# Side-chain substitutions in a minibinder against a Wolbachia dUTPase

A surface that mixes hydrocarbon with polar groups poses a chemical problem: a binder must cover the nonpolar parts without leaving the polar ones short of partners. This site on deoxyuridine 5'-triphosphate nucleotidohydrolase (dUTPase), from Wolbachia sp. subsp. Drosophila simulans, offered leucines and prolines interspersed with arginines, serines and exposed backbone. Every structure and binding outcome described here was computed, not measured.

Target sequence: MQRSKIKVEIKRLSHGEDLSLPCYATVQSAGMDLYAALNDSAVLNPLERLLVPTGIVIAIPNGFEGQVRPRSGLAAKHGITVLNSPGTIDSDYRGEVKICLINLSNQPYEIKRGDRIAQILISPVSQVIWDDREEFCAEETGRNAGGFGSSGR

Starting binder, 91 residues: QTEEEAEEKALEFLDEIADRLGYSDETRESFRQMLRNEGEQAIILAEASAGRSEEELMEILRSAKDSEDPELQRVLVLALAGRVYLRAMNQ

Predicted starting complex, target first:
């Protein structure tokens, strides 16, 4: 069964012109890899953080958000993860997508231009309309106030 | 099932962290909610930090709390809880 698709406008900034656009690694991938749009490589020492540009700007449509996630292989093998994950990109954000990486290992790690440093997912998001009440309809669901962590039962 | 038991052990460990480091009850509940919402992230962070001992991670967390670095605190709390979860799942 094919996934539903949405159209997202994307622009490459001058420092990312020679990099590929994000793409799915496989048809079943939940996210697309983001590339490091660094001019020069950077060494990320243990516990250091670095804000890495991706060279792209995206226009996420209303009703959706972008989520930035670590690449599991990069995390498991090298201890490099995304400090601001899950990083939300709101549908009205028009700045460059930037990734805050942190090195949780004991070894320096070199980040090179074009490295795949994170992934991005585009997900639907709901807005809340409050139904302001003095009491919940807990009896209708079979739960009560003590259902917070099930301490009452 | 062991997944529910593993999550409960991880939540219990978060309570221990909060007591040891003097986090408020409000912050403790925030960490518990964070773990419930970000279990996959916690596993990734446990793996990313595997080269460090639990003692090292606790010292880094204490330092992050003292320097008021909320993003690093979040990362370390999830990493520590994820390690407990993974150990419990392997039992």
């Amino acid at each position: 069964m094919q996934r539903s698709k949405i159209k997202v406008e994307i622009k490459r900034l001058s420092h990312g012109e020679d990099l590929s656009l994000p793409c799915y690694a496989t048809v079943q991938s939940a996210g697309m890899d983001l590339y490091a749009a660094l001019n020069d490589s950077a060494v990320l020492n243990p516990l250091e953080r670095l804000l890495v540009p991706t060279g792209i700007v995206i226009a996420i449509p209303n009703g959706f958000e972008g989520q930035v996630r670590p690449r599991s292989g990069l995390a498991a093998k090298h201890g490099i993860t995304v400090l601001n994950s899950p990083g939300t990109i709101d549908s009205d954000y028009r700045g460059e997508v930037k990734i805050c990486l942190i090195n949780l290992s004991n070894q320096p790690y070199e980040i090179k231009r074009g490295d795949r440093i994170a992934q991005i997912l585009i997900s639907p998001v709901s807005q809340v309309i409050w139904d302001d009440r003095e009491e919940f309809c807990a009896e209708e669901t079979g739960r009560n106030a003590g259902g917070f962590g099930s301490s009452g039962r | 099932q062991t997944e529910e038991e593993a999550e409960e052990k991880a939540l219990e460990f978060l309570d221990e962290i909060a007591d040891r480091l003097g986090y408020s009850d409000e912050t403790r509940e925030s960490f518990r909610q964070m773990l419930r919402n970000e279990g996959e992230q916690a596993i990734i962070l446990a793996e990313a930090s595997a080269g460090r001992s639990e003692e090292e991670l606790m010292e880094i967390l204490r330092s992050a709390k003292d320097s008021e670095d909320p993003e690093l605190q979040r990362v370390l709390v999830l990493a520590l809880a994820g390690r407990v979860y993974l150990r419990a799942m392997n039992q």

The binder faced the target with helices 3, 4 and 5 and nearby loops. Each trial altered the parent, meaning the best design up to that point, and was compared with it.

## Trial 1: tyrosine in place of Ile44

Introduced into the parent, tyrosine in place of Ile44 produced a loss in predicted binding. On binder helix 3, isoleucine had rested against target Pro70. Tyrosine kept that contact and reached target Ser72, while binder Gln41 gained packing with target Ser85. However, binder Gly51 and Arg52 lost their hydrogen bonds to target Asn106, suggesting that the larger ring was accommodated at a cost elsewhere.

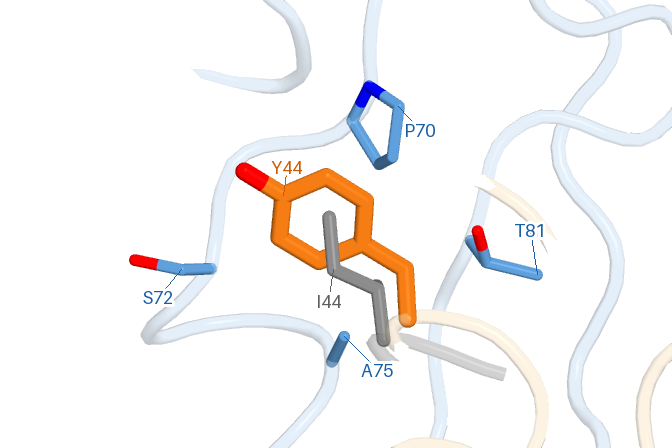
Tyrosine in place of Ile44 near target Pro70, Ser72, Ala75 and Thr81, with the old side chain gray, the new one orange and target residues blue. In every panel, a dashed line is a polar contact in that particular model; the discussion ignores those that don't recur across predictions.

## Trial 2: glutamate in place of Leu72

The computed effect of glutamate in place of Leu72 was strongly unfavorable for binding. The leucine, on binder helix 5, had only grazed target Arg49, Leu83 and Ile102, yet the variant could not be placed reliably on the target. A carboxylate is costly to remove from water, and these largely nonpolar surroundings probably offered too little in return.

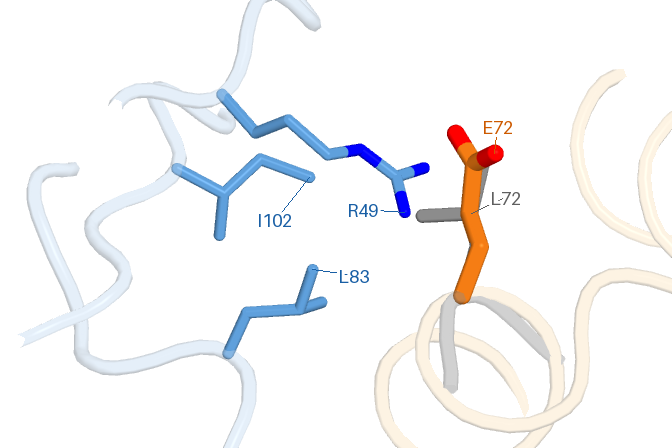
Glutamate in place of Leu72, overlaid on the parent's pose, with target Arg49, Leu83 and Ile102.

## Trial 3: asparagine in place of Ala48, alanine in place of Leu72

The predicted affinity conferred by asparagine in place of Ala48 and alanine in place of Leu72 trailed the parent's by far. No dependable binding arrangement emerged. Ala48, on binder helix 3, had fitted against target Ala75 and Gly79, where an amide may have lacked room. Shortening Leu72 may also have left a gap, and the two effects could not be separated.

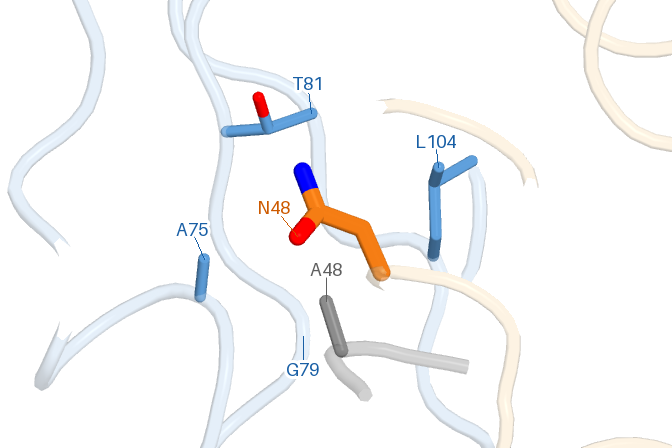
Asparagine in place of Ala48, with target Ala75, Gly79, Thr81 and Leu104.

## Trial 4: methionine in place of Leu45

The variant with methionine in place of Leu45 was predicted to bind better. Both side chains lay against target Thr81 from binder helix 3, so the contacts alone did not explain the gain. Unbranched, flexible methionine may have followed the surface more closely. This variant became the parent.

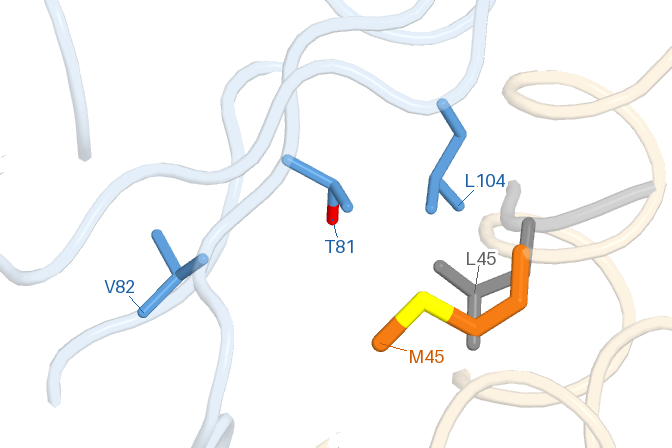
Methionine in place of Leu45, with target Thr81, Val82 and Leu104.

## Trial 5: glutamine in place of Glu8

Glutamine in place of Glu8 produced essentially no change in modelled binding. Neither residue on binder helix 1 held a lasting contact with the target, so the charge appeared to matter little. The parent was retained.

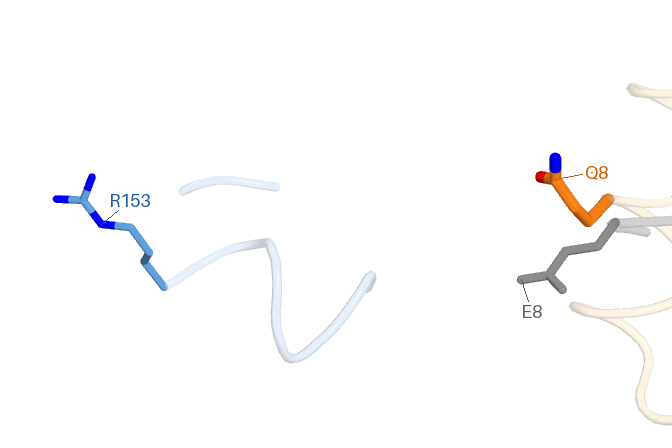
Glutamine in place of Glu8, with target Arg153.

## Trial 6: glutamate in place of Asp69

The predicted effect of glutamate in place of Asp69 was roughly neutral. Either acid formed a salt bridge from this binder loop to target Arg49. The pairing apparently tolerated an extra methylene group without profiting from it, and aspartate stayed.

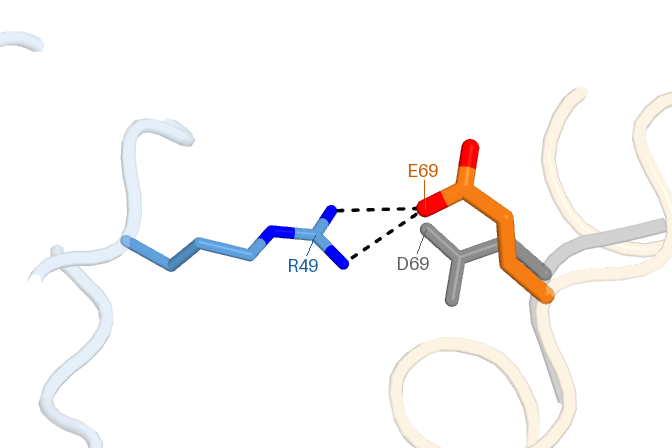
Glutamate in place of Asp69, with target Arg49.

## Trial 7: leucine in place of Ala48

With leucine in place of Ala48, computed affinity fell far below the parent's. The alanine methyl group had nestled against target Ala75, Gly79 and Thr81, whereas the leucine variant had no credible position on the target. Because leucine is also nonpolar, crowding was the likeliest cause, an inference consistent with the earlier asparagine variant.

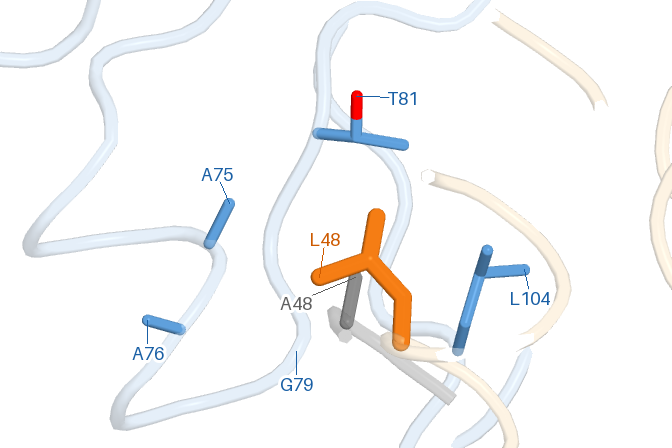
Leucine in place of Ala48, with target Ala75, Ala76, Gly79, Thr81 and Leu104.

## Trial 8: phenylalanine in place of Arg52, histidine in place of Arg74

The variant with phenylalanine in place of Arg52 and histidine in place of Arg74 was predicted to bind much worse. From a binder loop, Arg52 had lain against target Leu47 and Asn106 while hydrogen bonding to Asn106 and the backbone of Leu104 and Ser105. Phenylalanine touched all these residues but could supply no such bonds.

On binder helix 5, Arg74 had bonded to the backbone of target Leu83 and Ser85, whereas the shorter histidine made no sustained contact. Packing against target Leu104 also passed from binder Ser49 to Ala48. The lost hydrogen bonds plausibly explained the decline, although neither substitution was tested alone.

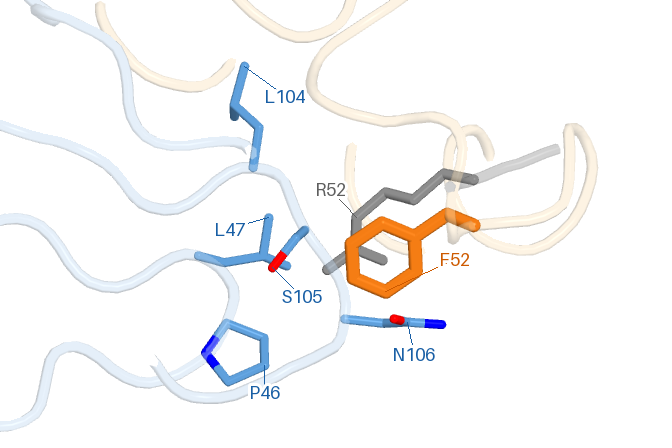
Phenylalanine in place of Arg52, with target Pro46, Leu47, Leu104, Ser105 and Asn106.

## Trial 9: leucine in place of Met45, arginine in place of Glu71

Together, leucine in place of Met45 and arginine in place of Glu71 lowered predicted binding. Leucine still met target Thr81. On binder helix 5, arginine kept glutamate's contact with target Leu83 and added Asn84, while binder Ser49 lost touch with target Leu104. Since the leucine undid the gain of trial 4, the decline could not be assigned to the charge reversal.

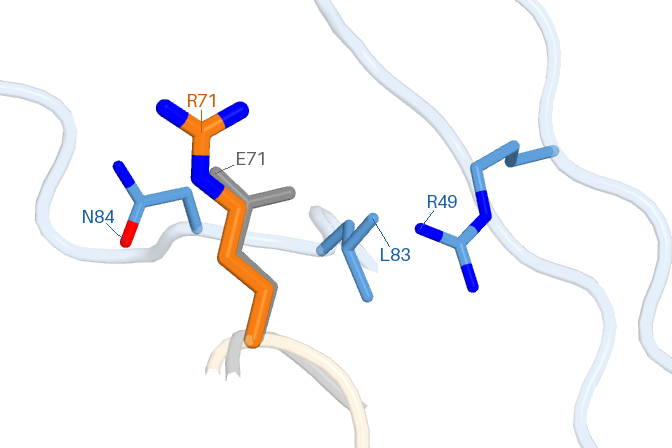
Arginine in place of Glu71, with target Arg49, Leu83 and Asn84.

## Trial 10: alanine in place of Glu8

Alanine in place of Glu8 proved about neutral for computed binding and was not kept. Like glutamate and glutamine at this helix 1 position, it did not engage the target consistently, which suggested that length mattered as little as charge.

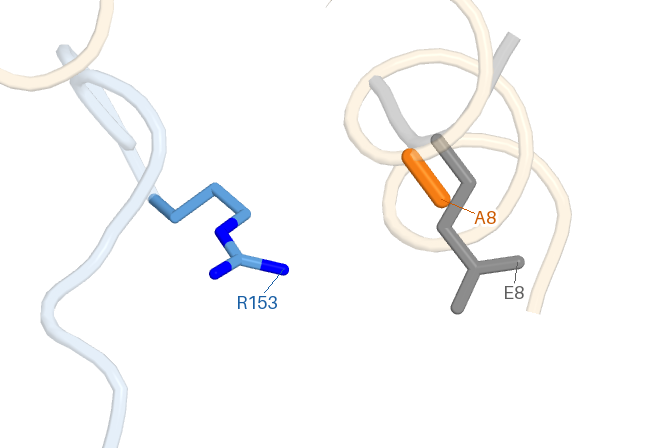
Alanine in place of Glu8, with target Arg153.

## Trial 11: phenylalanine in place of Glu7

The predicted affinity conferred by phenylalanine in place of Glu7 roughly equaled the parent's. Neither side chain on binder helix 1 found a regular partner on the target, so the added hydrophobic surface presumably had nothing to cover. Glutamate remained.

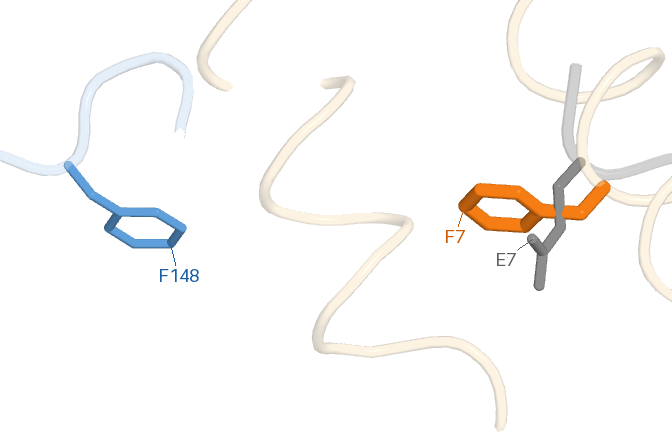
Phenylalanine in place of Glu7, with target Phe148.

## Trial 12: alanine in place of Ile60

The variant with alanine in place of Ile60 was expected to bind worse. Isoleucine on binder helix 4 had covered target Leu47, which alanine scarcely reached. The binder settled differently: its Ala10 and Leu35 met target Phe148, its Gly39 formed a backbone hydrogen bond with target Gly147, and its Ser49 left target Leu104. The new contacts evidently did not make up for the lost hydrophobic support.

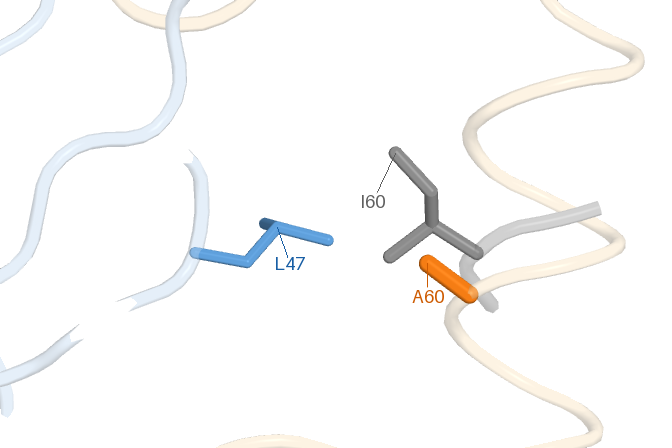
Alanine in place of Ile60, with target Leu47.

## Trial 13: phenylalanine in place of Leu11, tryptophan in place of Met45

Phenylalanine in place of Leu11 and tryptophan in place of Met45 produced no net change in predicted binding. Position 11, on binder helix 1, stayed out of steady contact. Tryptophan kept methionine's packing with target Thr81, added a hydrogen bond to it and reached target Ser85.

Binder Glu38 gained a salt bridge with target Arg69 and binder Gln41 met target Pro70, but binder Val75 lost target Leu83. Gains and losses may have canceled, and neither substitution was carried forward.

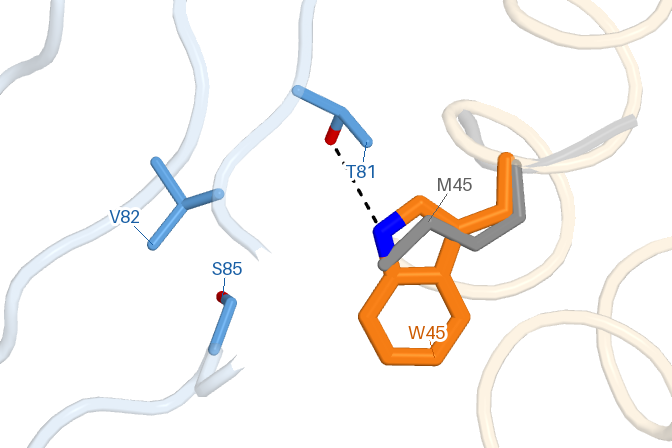
Tryptophan in place of Met45, with target Thr81, Val82 and Ser85.

## Trial 14: phenylalanine in place of Gln41

The computed effect of phenylalanine in place of Gln41 was favorable for binding. Glutamine on binder helix 3 had hydrogen bonded to target Ser85, whereas the ring lay against target Arg69, Pro70 and Pro86. Aromatic faces pair well with proline rings and arginine side chains, and this packing probably outweighed the lost bond. The variant became the parent.

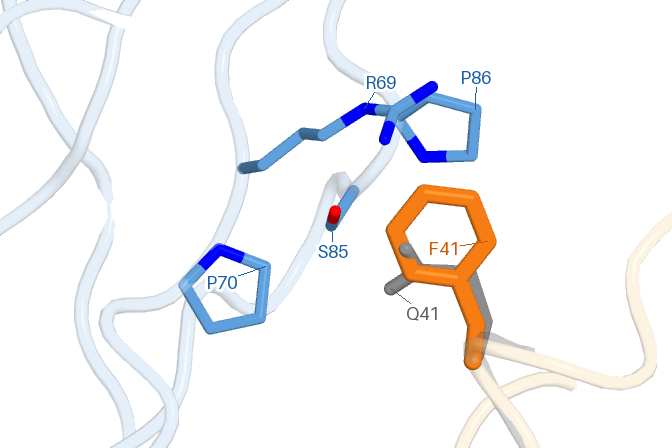
Phenylalanine in place of Gln41, with target Arg69, Pro70, Ser85 and Pro86.

## Trial 15: valine in place of both Glu71 and Arg74

With valine in place of both Glu71 and Arg74, predicted affinity lagged far behind the parent's. Binder position 71 still touched target Leu83, and binder Phe41 gained contact with target Ser85. Val74, however, lost arginine's hydrogen bond to the target Ser85 backbone and made no lasting contact. The parallel with trial 8 implicated Arg74 without isolating it; valine's low helix propensity may also have contributed.

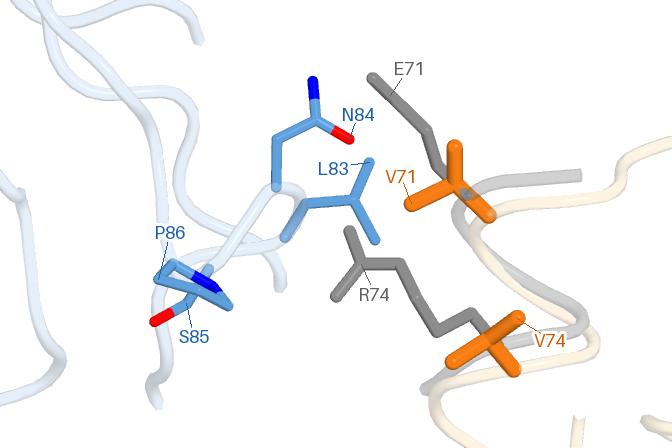
Valine in place of both Glu71 and Arg74, with target Leu83, Asn84, Ser85 and Pro86.

## Trial 16: methionine in place of Leu21, aspartate in place of Glu71

The variant with methionine in place of Leu21 and aspartate in place of Glu71 was predicted to bind better. Position 21, on binder helix 1, had no persistent target contact before or after, and aspartate met target Leu83 as glutamate had. The contacts left the gain unexplained, so neither substitution could be credited alone. Both entered the parent.

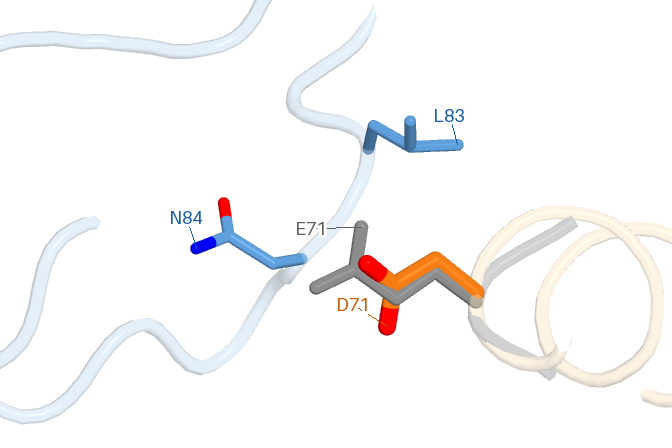
Aspartate in place of Glu71, with target Leu83 and Asn84.

## Trial 17: alanine in place of Ser63, glutamate in place of Arg87

Introduced into the parent, alanine in place of Ser63 and glutamate in place of Arg87 left modelled binding about the same. These positions, on binder helices 4 and 5, made no consistent target contact in either form, which probably explained why even a charge reversal was tolerated. Neither substitution was kept.

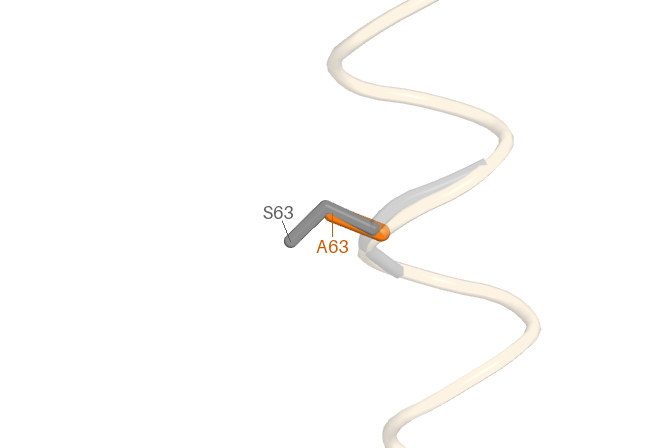
Alanine in place of Ser63, with no target residue near enough to be drawn.

## The resulting design

The best design came from trial 16 and differed from the start by Met21, Phe41, Met45 and Asp71. It was predicted to bind far better than the starting binder, with a confidently modelled interface.

Final sequence: QTEEEAEEKALEFLDEIADRMGYSDETRESFRQMLRNEGEFAIIMAEASAGRSEEELMEILRSAKDSEDPDLQRVLVLALAGRVYLRAMNQ

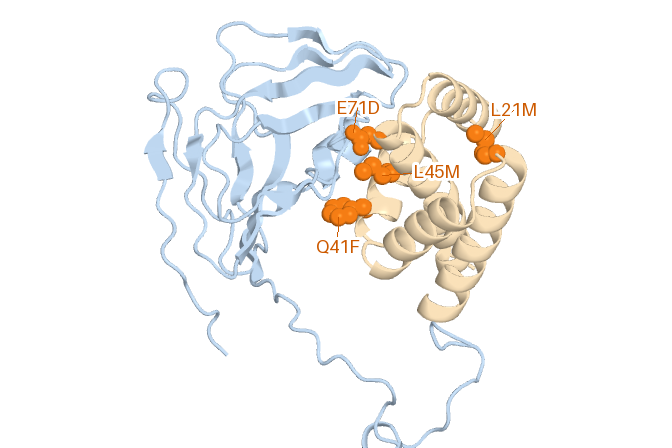
The whole final complex, with the target pale blue, the binder pale orange and side chains that differ from the start as orange spheres.

## What the target asked of a binder

Along binder helix 3, the predictions favored nonpolar side chains matched to the available space: phenylalanine at 41 against target Arg69, Pro70 and Pro86, isoleucine rather than tyrosine at 44, methionine over leucine at 45 against target Thr81, and a small alanine at 48. Binder Ile60 covered target Leu47, while binder Leu72 and Val75 met target Leu83.

Among the polar positions, the predictions favored keeping binder Arg52 and Arg74, which bonded to exposed target backbone, although each was replaced only alongside another residue. Either acid at binder position 69 paired with target Arg49, and aspartate at 71 was favored in combination with Met21.

The changes to avoid, by these predictions, were added bulk at 48, a carboxylate at 72, a shortened side chain at 60, and replacements for the arginines that gave up their hydrogen bonds to the target backbone.